Scientist: The target is a polyketide cyclase, with this sequence: MESVSVTRTFDADPETVRDAMADVQPFMAAAGFDETRVDGDDLTIVNGFGLAAIELSLTIVDRDDVELAYEQDEGIFEEMWTTYEVAAEDGGTRVTATTEFQLDVAVVGAVLDATVIKRQRRRELTKQFDWLESNLT

The starting design is a 113-residue nanobody: QVQLQESGGGLVQAGGSLRLSCAASGNPFSLALMGWYRQAPGKEREFVAAIADSGSTNYADSVKGRFTISRDNAKNTVYLQMNSLKPEDTAVYYCASLARRYWGQGTQVTVSS

How does it sit, numbering each chain sequentially rather than by an antibody scheme?

Colleague: Every structure and outcome here is computed rather than measured, so any statement about binding is a prediction from a modeled interface. In the binder's CDR3, Ala99 rests on target Ile54, Arg100 forms a salt bridge with target Glu74, and Arg101 lies along target residues 76 to 78 while pairing with target Asp104. In CDR1, Phe29 meets target Val46 and Glu55, and Leu33 joins CDR2's Ala52 against target Leu51. Binder Tyr37, Phe47, Asn58 and Trp103 cover a nonpolar patch formed by target Val107, Ala110 and Val111.

Scientist: With that as the current lead, what does Leu98Asn in CDR3 do?

Colleague: It brings a large predicted loss. Leu98 grazes target Ile76, Val107, Val108 and Val111, while the variant cannot be placed reliably. A polar amide probably finds too few hydrogen-bond partners in such greasy surroundings.

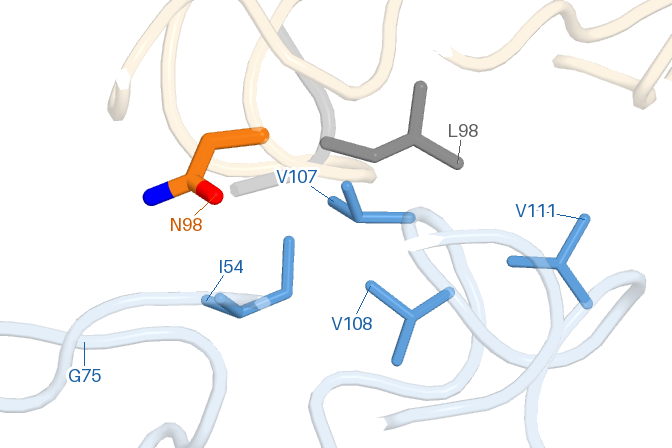
Leu98Asn, overlaid on the earlier pose, with the old side chain gray, the new one orange, and target residues including Val107, Val108 and Val111 blue. In every panel, a dashed line is a polar contact in that particular model; the text goes by what most predictions agree on, which may be fewer bonds.

Scientist: How about Phe29Glu in CDR1, Ser54Arg in CDR2 and Leu98Ile together?

Colleague: That variant scores far above the start and becomes the current lead, with all three replacements carried forward. The contacts don't explain why. Glu29 loses phenylalanine's contact with target Val46 and sits against target Glu55, a like charge. Arg54 has no consistent partner, where serine brushes target Leu51, and Ile98 keeps leucine's light contacts. No single replacement can take the credit.

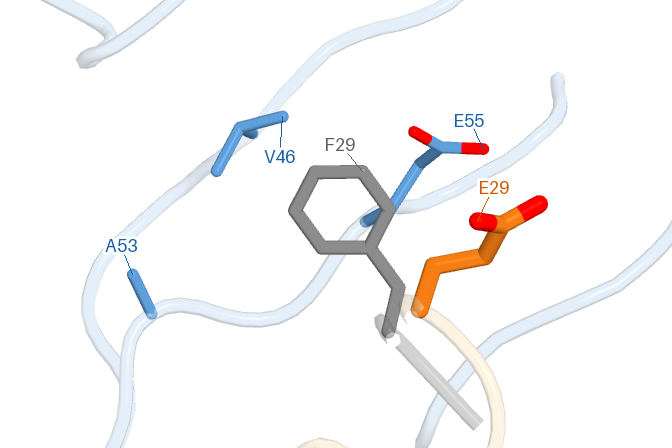
Phe29Glu beside target Val46, Ala53 and Glu55.

Scientist: What happens with Arg100Lys in CDR3?

Colleague: It scores below the current lead. Lysine preserves the packing and salt bridge with target Glu74 but drops the hydrogen bond to the backbone of target Glu55. Arginine's broad guanidinium group can apparently serve both partners, which is harder for a single amino group.

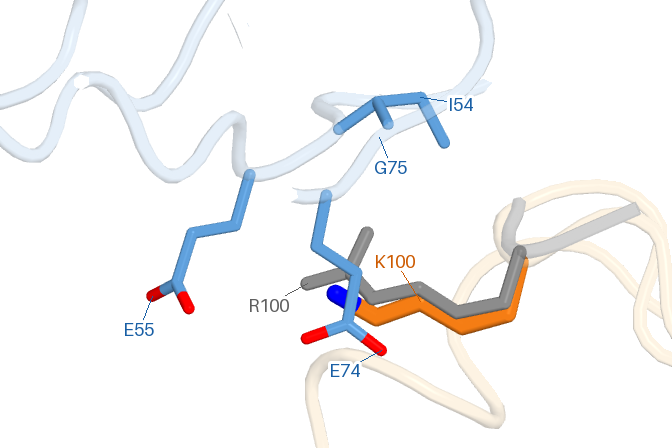
Arg100Lys with target Glu55 and Glu74.

Scientist: And next door, Arg101Ile?

Colleague: That is predicted to be very harmful. In the current lead, Arg101 lies against target Ile76, Phe77 and Val107 and hydrogen-bonds to the Phe77 backbone. Isoleucine finds packing on target Ile76, Asp104 and Val107, but the bond is gone, suggesting that nonpolar contact alone is insufficient here.

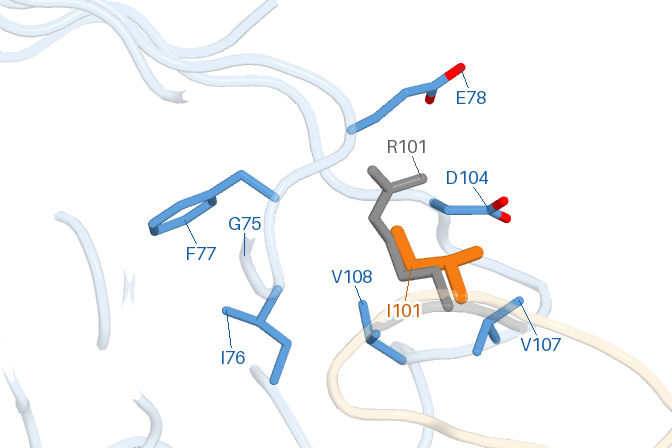
Arg101Ile among target Ile76, Phe77, Asp104 and Val107.

Scientist: What about a polar side chain there, Arg101Gln?

Colleague: It also scores far below the current lead. Glutamine hydrogen-bonds to the backbone of target Ile76 and Phe77, and binder Ala99 and Tyr102 gain bonds to target Ile76 and Glu74, respectively. Yet arginine's packing disappears. Together with isoleucine, this suggests that the site favors length, hydrogen bonding and perhaps positive charge in one side chain.

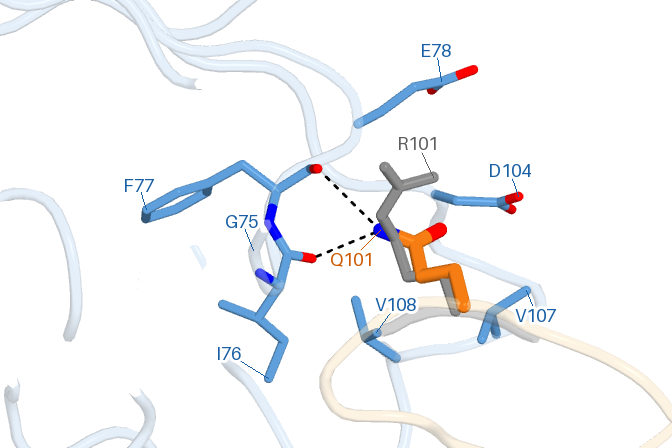
Arg101Gln near target Ile76, Phe77 and Val107.

Scientist: Suppose Ala32Val in CDR1 and Ala50Pro in CDR2 accompany Arg101Tyr.

Colleague: The predicted loss is large, and the nanobody sits differently. Both alanines only skim the target, whereas Val32 presses on target Leu51 and Ala52, and Pro50 on target Val107. Tyr101 lies on target Glu74 and Gly75, without arginine's bond to Phe77. Losing Arg101 is a plausible cause, though the effects can't be separated.

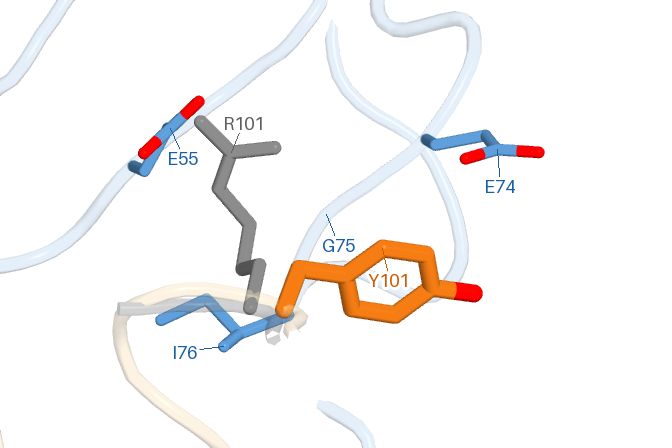
Arg101Tyr with target Glu74, Gly75 and Ile76, the old binder overlaid on the new pose.

Scientist: And Arg101Tyr with Leu33Pro in CDR1 and Ser56Asn in CDR2?

Colleague: The set is predicted to be strongly deleterious, and no dependable pose emerges. Leu33 and Ser56 both contact target Leu51 in the current lead, so this variant alters that patch as well as Arg101. Proline might also distort CDR1.

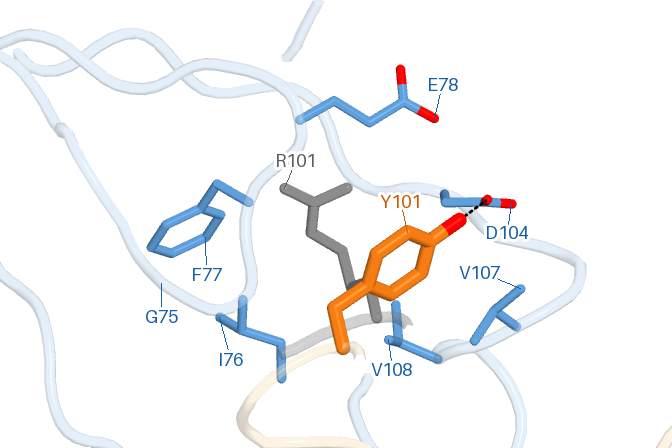
Arg101Tyr alongside target Ile76, Phe77 and Val107.

Scientist: What comes of Pro28Ile, Arg54Ser and Ala99Pro, one in each CDR?

Colleague: They score far below the current lead, with the binder's placement uncertain. Neither Pro28 nor Arg54 holds a lasting target contact, whereas Ala99 rests on target Ile54. Proline there would constrain the backbone just before the two CDR3 arginines, but removing Pro28 could change a loop's shape too.

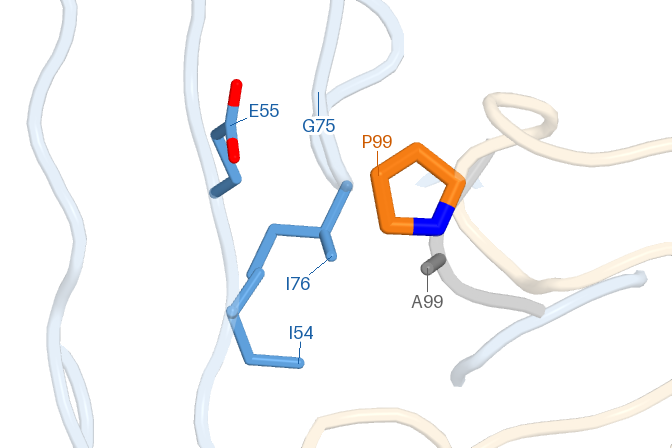
Ala99Pro near target Ile54, Gly75 and Ile76.

Scientist: How do Leu33Arg, Arg100Lys and Arg101Phe fare?

Colleague: They give a large predicted loss. There is no trustworthy pose to inspect, but Arg100Lys is unfavorable alone, phenylalanine's ring can't reproduce the hydrogen bond to target Phe77, and Arg33 puts a charge where leucine meets target Leu51. Each could contribute.

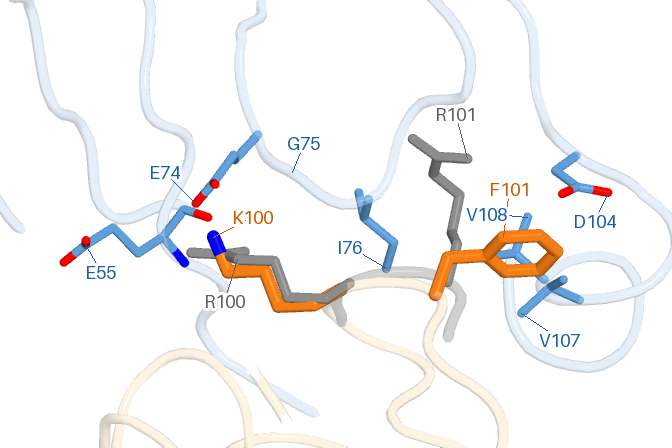
Arg101Phe and Arg100Lys, overlaid on the earlier pose, with target Glu55, Glu74, Ile76 and Val107.

Scientist: Take Asn58Thr in CDR2 with Ala99Phe and Arg100Leu in CDR3.

Colleague: That combination is predicted to be very harmful, and its pose is unresolved. Leucine cannot supply Arg100's salt bridge to target Glu74, and phenylalanine may crowd the spot where alanine meets target Ile54. The shorter threonine might also miss Asn58's hydrogen bond to the backbone of target Ala110.

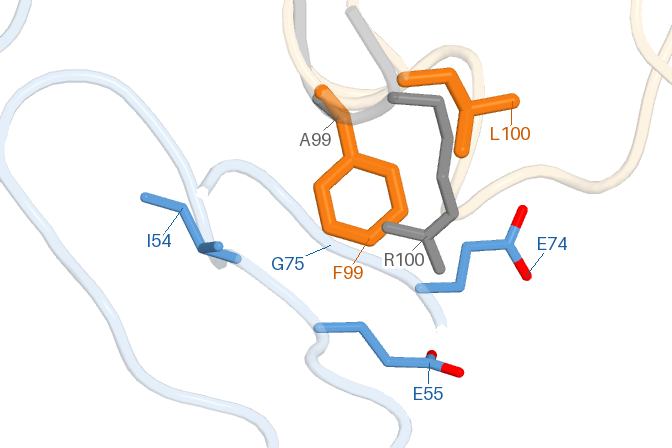
Ala99Phe and Arg100Leu beside target Ile54, Glu55 and Glu74.

Scientist: What about the binder's Ala52Trp, Asn58Val and Ile98Phe?

Colleague: The variant scores far below the current lead and has no convincing placement. Binder Ala52 fits against target Leu51 and Ala52, so tryptophan may be too large. Valine's side chain cannot bond to target Ala110, and Phe98 adds a rigid ring near the target's valines. Which matters most is unclear.

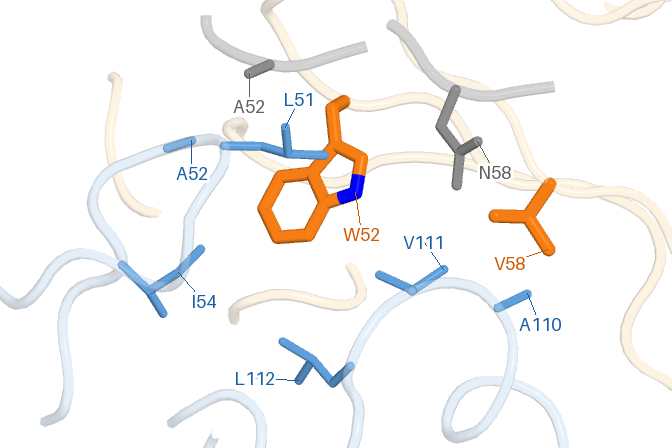
Ala52Trp and Asn58Val with target Leu51, Ala52, Ala110 and Val111.

Scientist: And Thr57Asn alone, in CDR2?

Colleague: It is predicted to be neutral, and the current lead keeps threonine. Either residue makes only glancing contact with target Leu51, so exchanging these small polar side chains probably changes little at the interface.

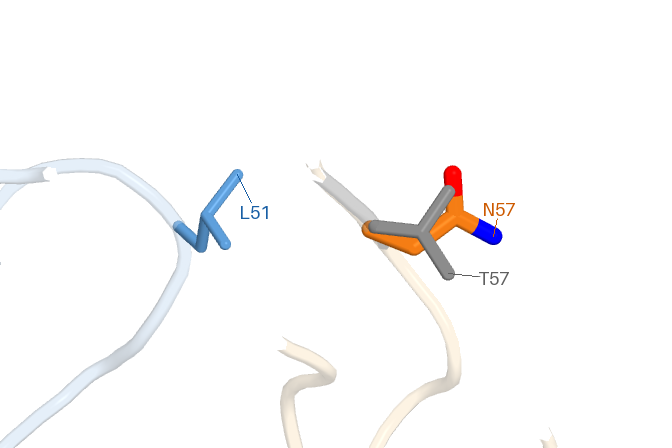
Thr57Asn near target Leu51.

Scientist: How does Leu33Val do with Ala50Glu and Ile98Leu?

Colleague: Together they are predicted to be highly deleterious, leaving the pose in doubt. Ala50 lies at the edge of target Leu51 and Val111, where glutamate could bury an unpaired charge, and Val33 has less reach toward Leu51. Leu98 is compatible with the starting pose, which makes it a less likely culprit.

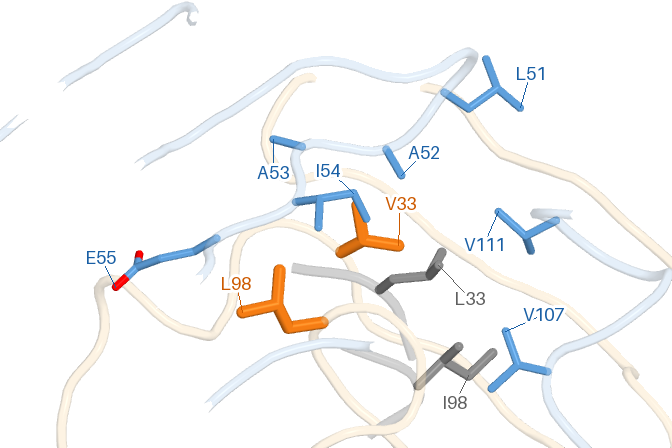
Leu33Val and Ile98Leu with target Leu51, Ile54, Val107 and Val111.

Scientist: What does Asn58Arg in CDR2 do?

Colleague: It gives a predicted gain, and this variant becomes the current lead. Arginine retains asparagine's hydrogen bond to the backbone of target Ala110 and adds packing against target Leu51 and Val111. Its long hydrocarbon stem probably suits those nonpolar side chains while its polar tip remains available for bonding.

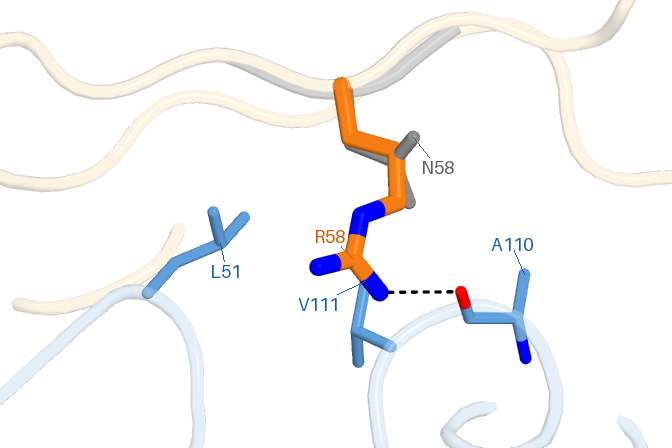
Asn58Arg with target Leu51, Ala110 and Val111.

Scientist: On that background, what about Ile98Tyr?

Colleague: It scores far below the current lead. Ile98 now nestles against target Val108, while the tyrosine variant has no reliable pose. Considered alongside asparagine, this suggests a space suited to a medium-sized aliphatic residue, with tyrosine too bulky, too polar or both.

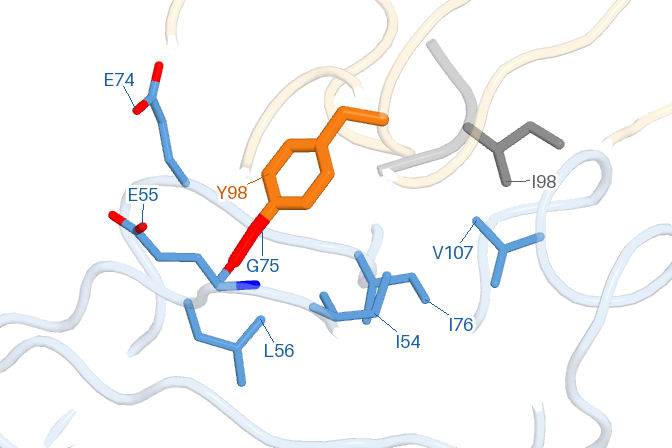
Ile98Tyr among target Ile54, Glu74, Ile76 and Val107.

Scientist: And Glu29Lys, Thr57Pro and Ala99Asn together?

Colleague: The result is a large predicted loss. Lys29 makes salt bridges with target Glu35 and Glu55, replacing a like-charge pairing, and Asn99 stays on target Ile54 while adding a backbone-to-backbone bond with target Ile76. However, Pro57 loses threonine's faint touch on target Leu51, binder Leu33 and Ala52 both come off that leucine, and Leu33 also leaves target Ala52. The lost packing may outweigh the new polar contacts.

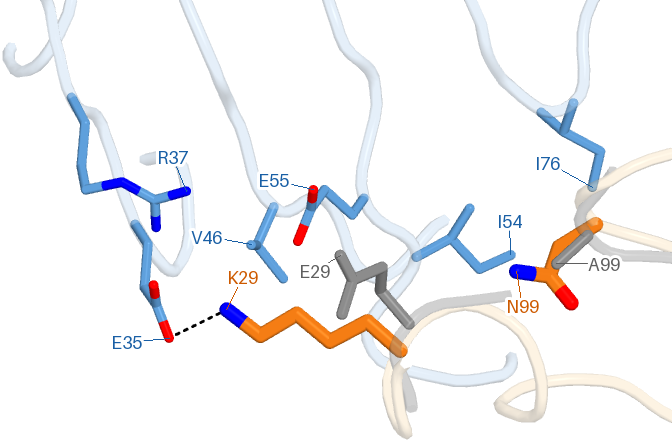
Glu29Lys and Ala99Asn with target Glu35, Ile54, Glu55 and Ile76.

Scientist: What happens with Glu29Phe, Ser56Arg and Ala99Ser?

Colleague: They are predicted to be very harmful as a group. Phe29 regains target Val46, and Arg56 keeps serine's contact with target Leu51. But Ser99 only grazes target Ile54, binder Leu33 and Ala52 lose target Ala52, and Arg58 loses target Leu51. Again, looser packing around this stretch is a plausible cause, though no one replacement can be blamed.

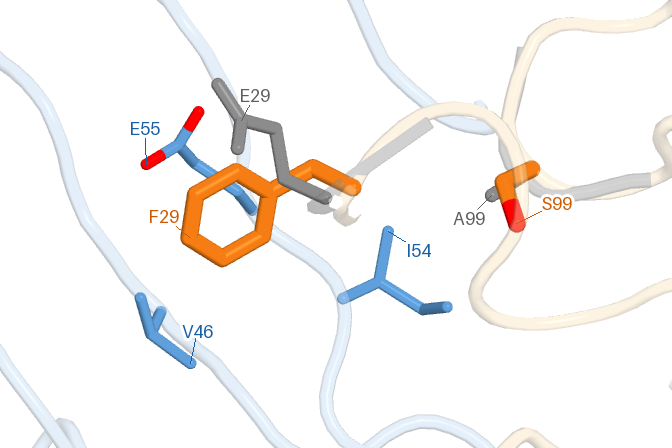
Glu29Phe and Ala99Ser beside target Val46, Ile54 and Glu55.

Scientist: Which design comes out best overall?

Colleague: The one carrying Phe29Glu, Ser54Arg, Asn58Arg and Leu98Ile, which scores far above the start and has a confidently predicted interface. Its sequence is: QVQLQESGGGLVQAGGSLRLSCAASGNPESLALMGWYRQAPGKEREFVAAIADRGSTRYADSVKGRFTISRDNAKNTVYLQMNSLKPEDTAVYYCASIARRYWGQGTQVTVSS

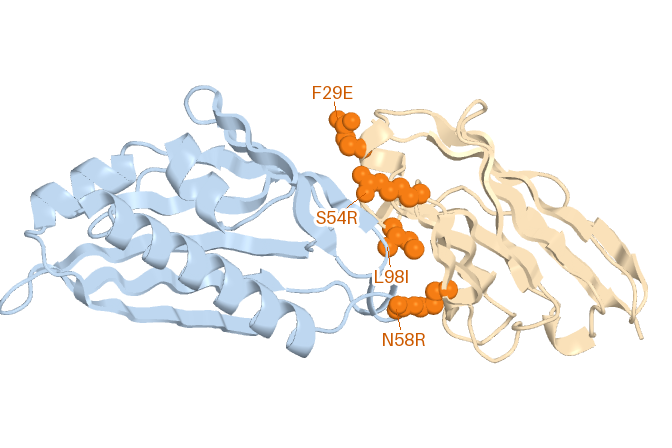
The final complex, with the target pale blue, the binder pale orange, and side chains that differ from the start as orange spheres.

Scientist: So what does this target want from a binder?

Colleague: The predictions favor side chains that both pack and hydrogen-bond to the target's backbone. Arginine does this at binder positions 58, 100 and 101, reaching target Ala110, Glu55 and Phe77, respectively, with Arg100 also pairing with target Glu74. Single replacements support arginine at each.

They also favor snug nonpolar contact: Leu33 and small residues at binder positions 52 and 56 around target Leu51, Ala99 on target Ile54, and an aliphatic residue such as Ile98 by target Val108. Framework Tyr37, Phe47 and Trp103 cover target Val107, Ala110 and Val111, though no variant tests them. The individual value of Glu29 and Arg54 remains unknown, and position 57 tolerates asparagine.

The predictions argue against polar or aromatic residues at binder position 98 and against giving up either CDR3 arginine. More tentatively, since the evidence comes from combined replacements, they disfavor new prolines in the CDRs, larger residues at binder positions 50, 52 and 99, and salt bridges gained at the expense of packing around target Leu51.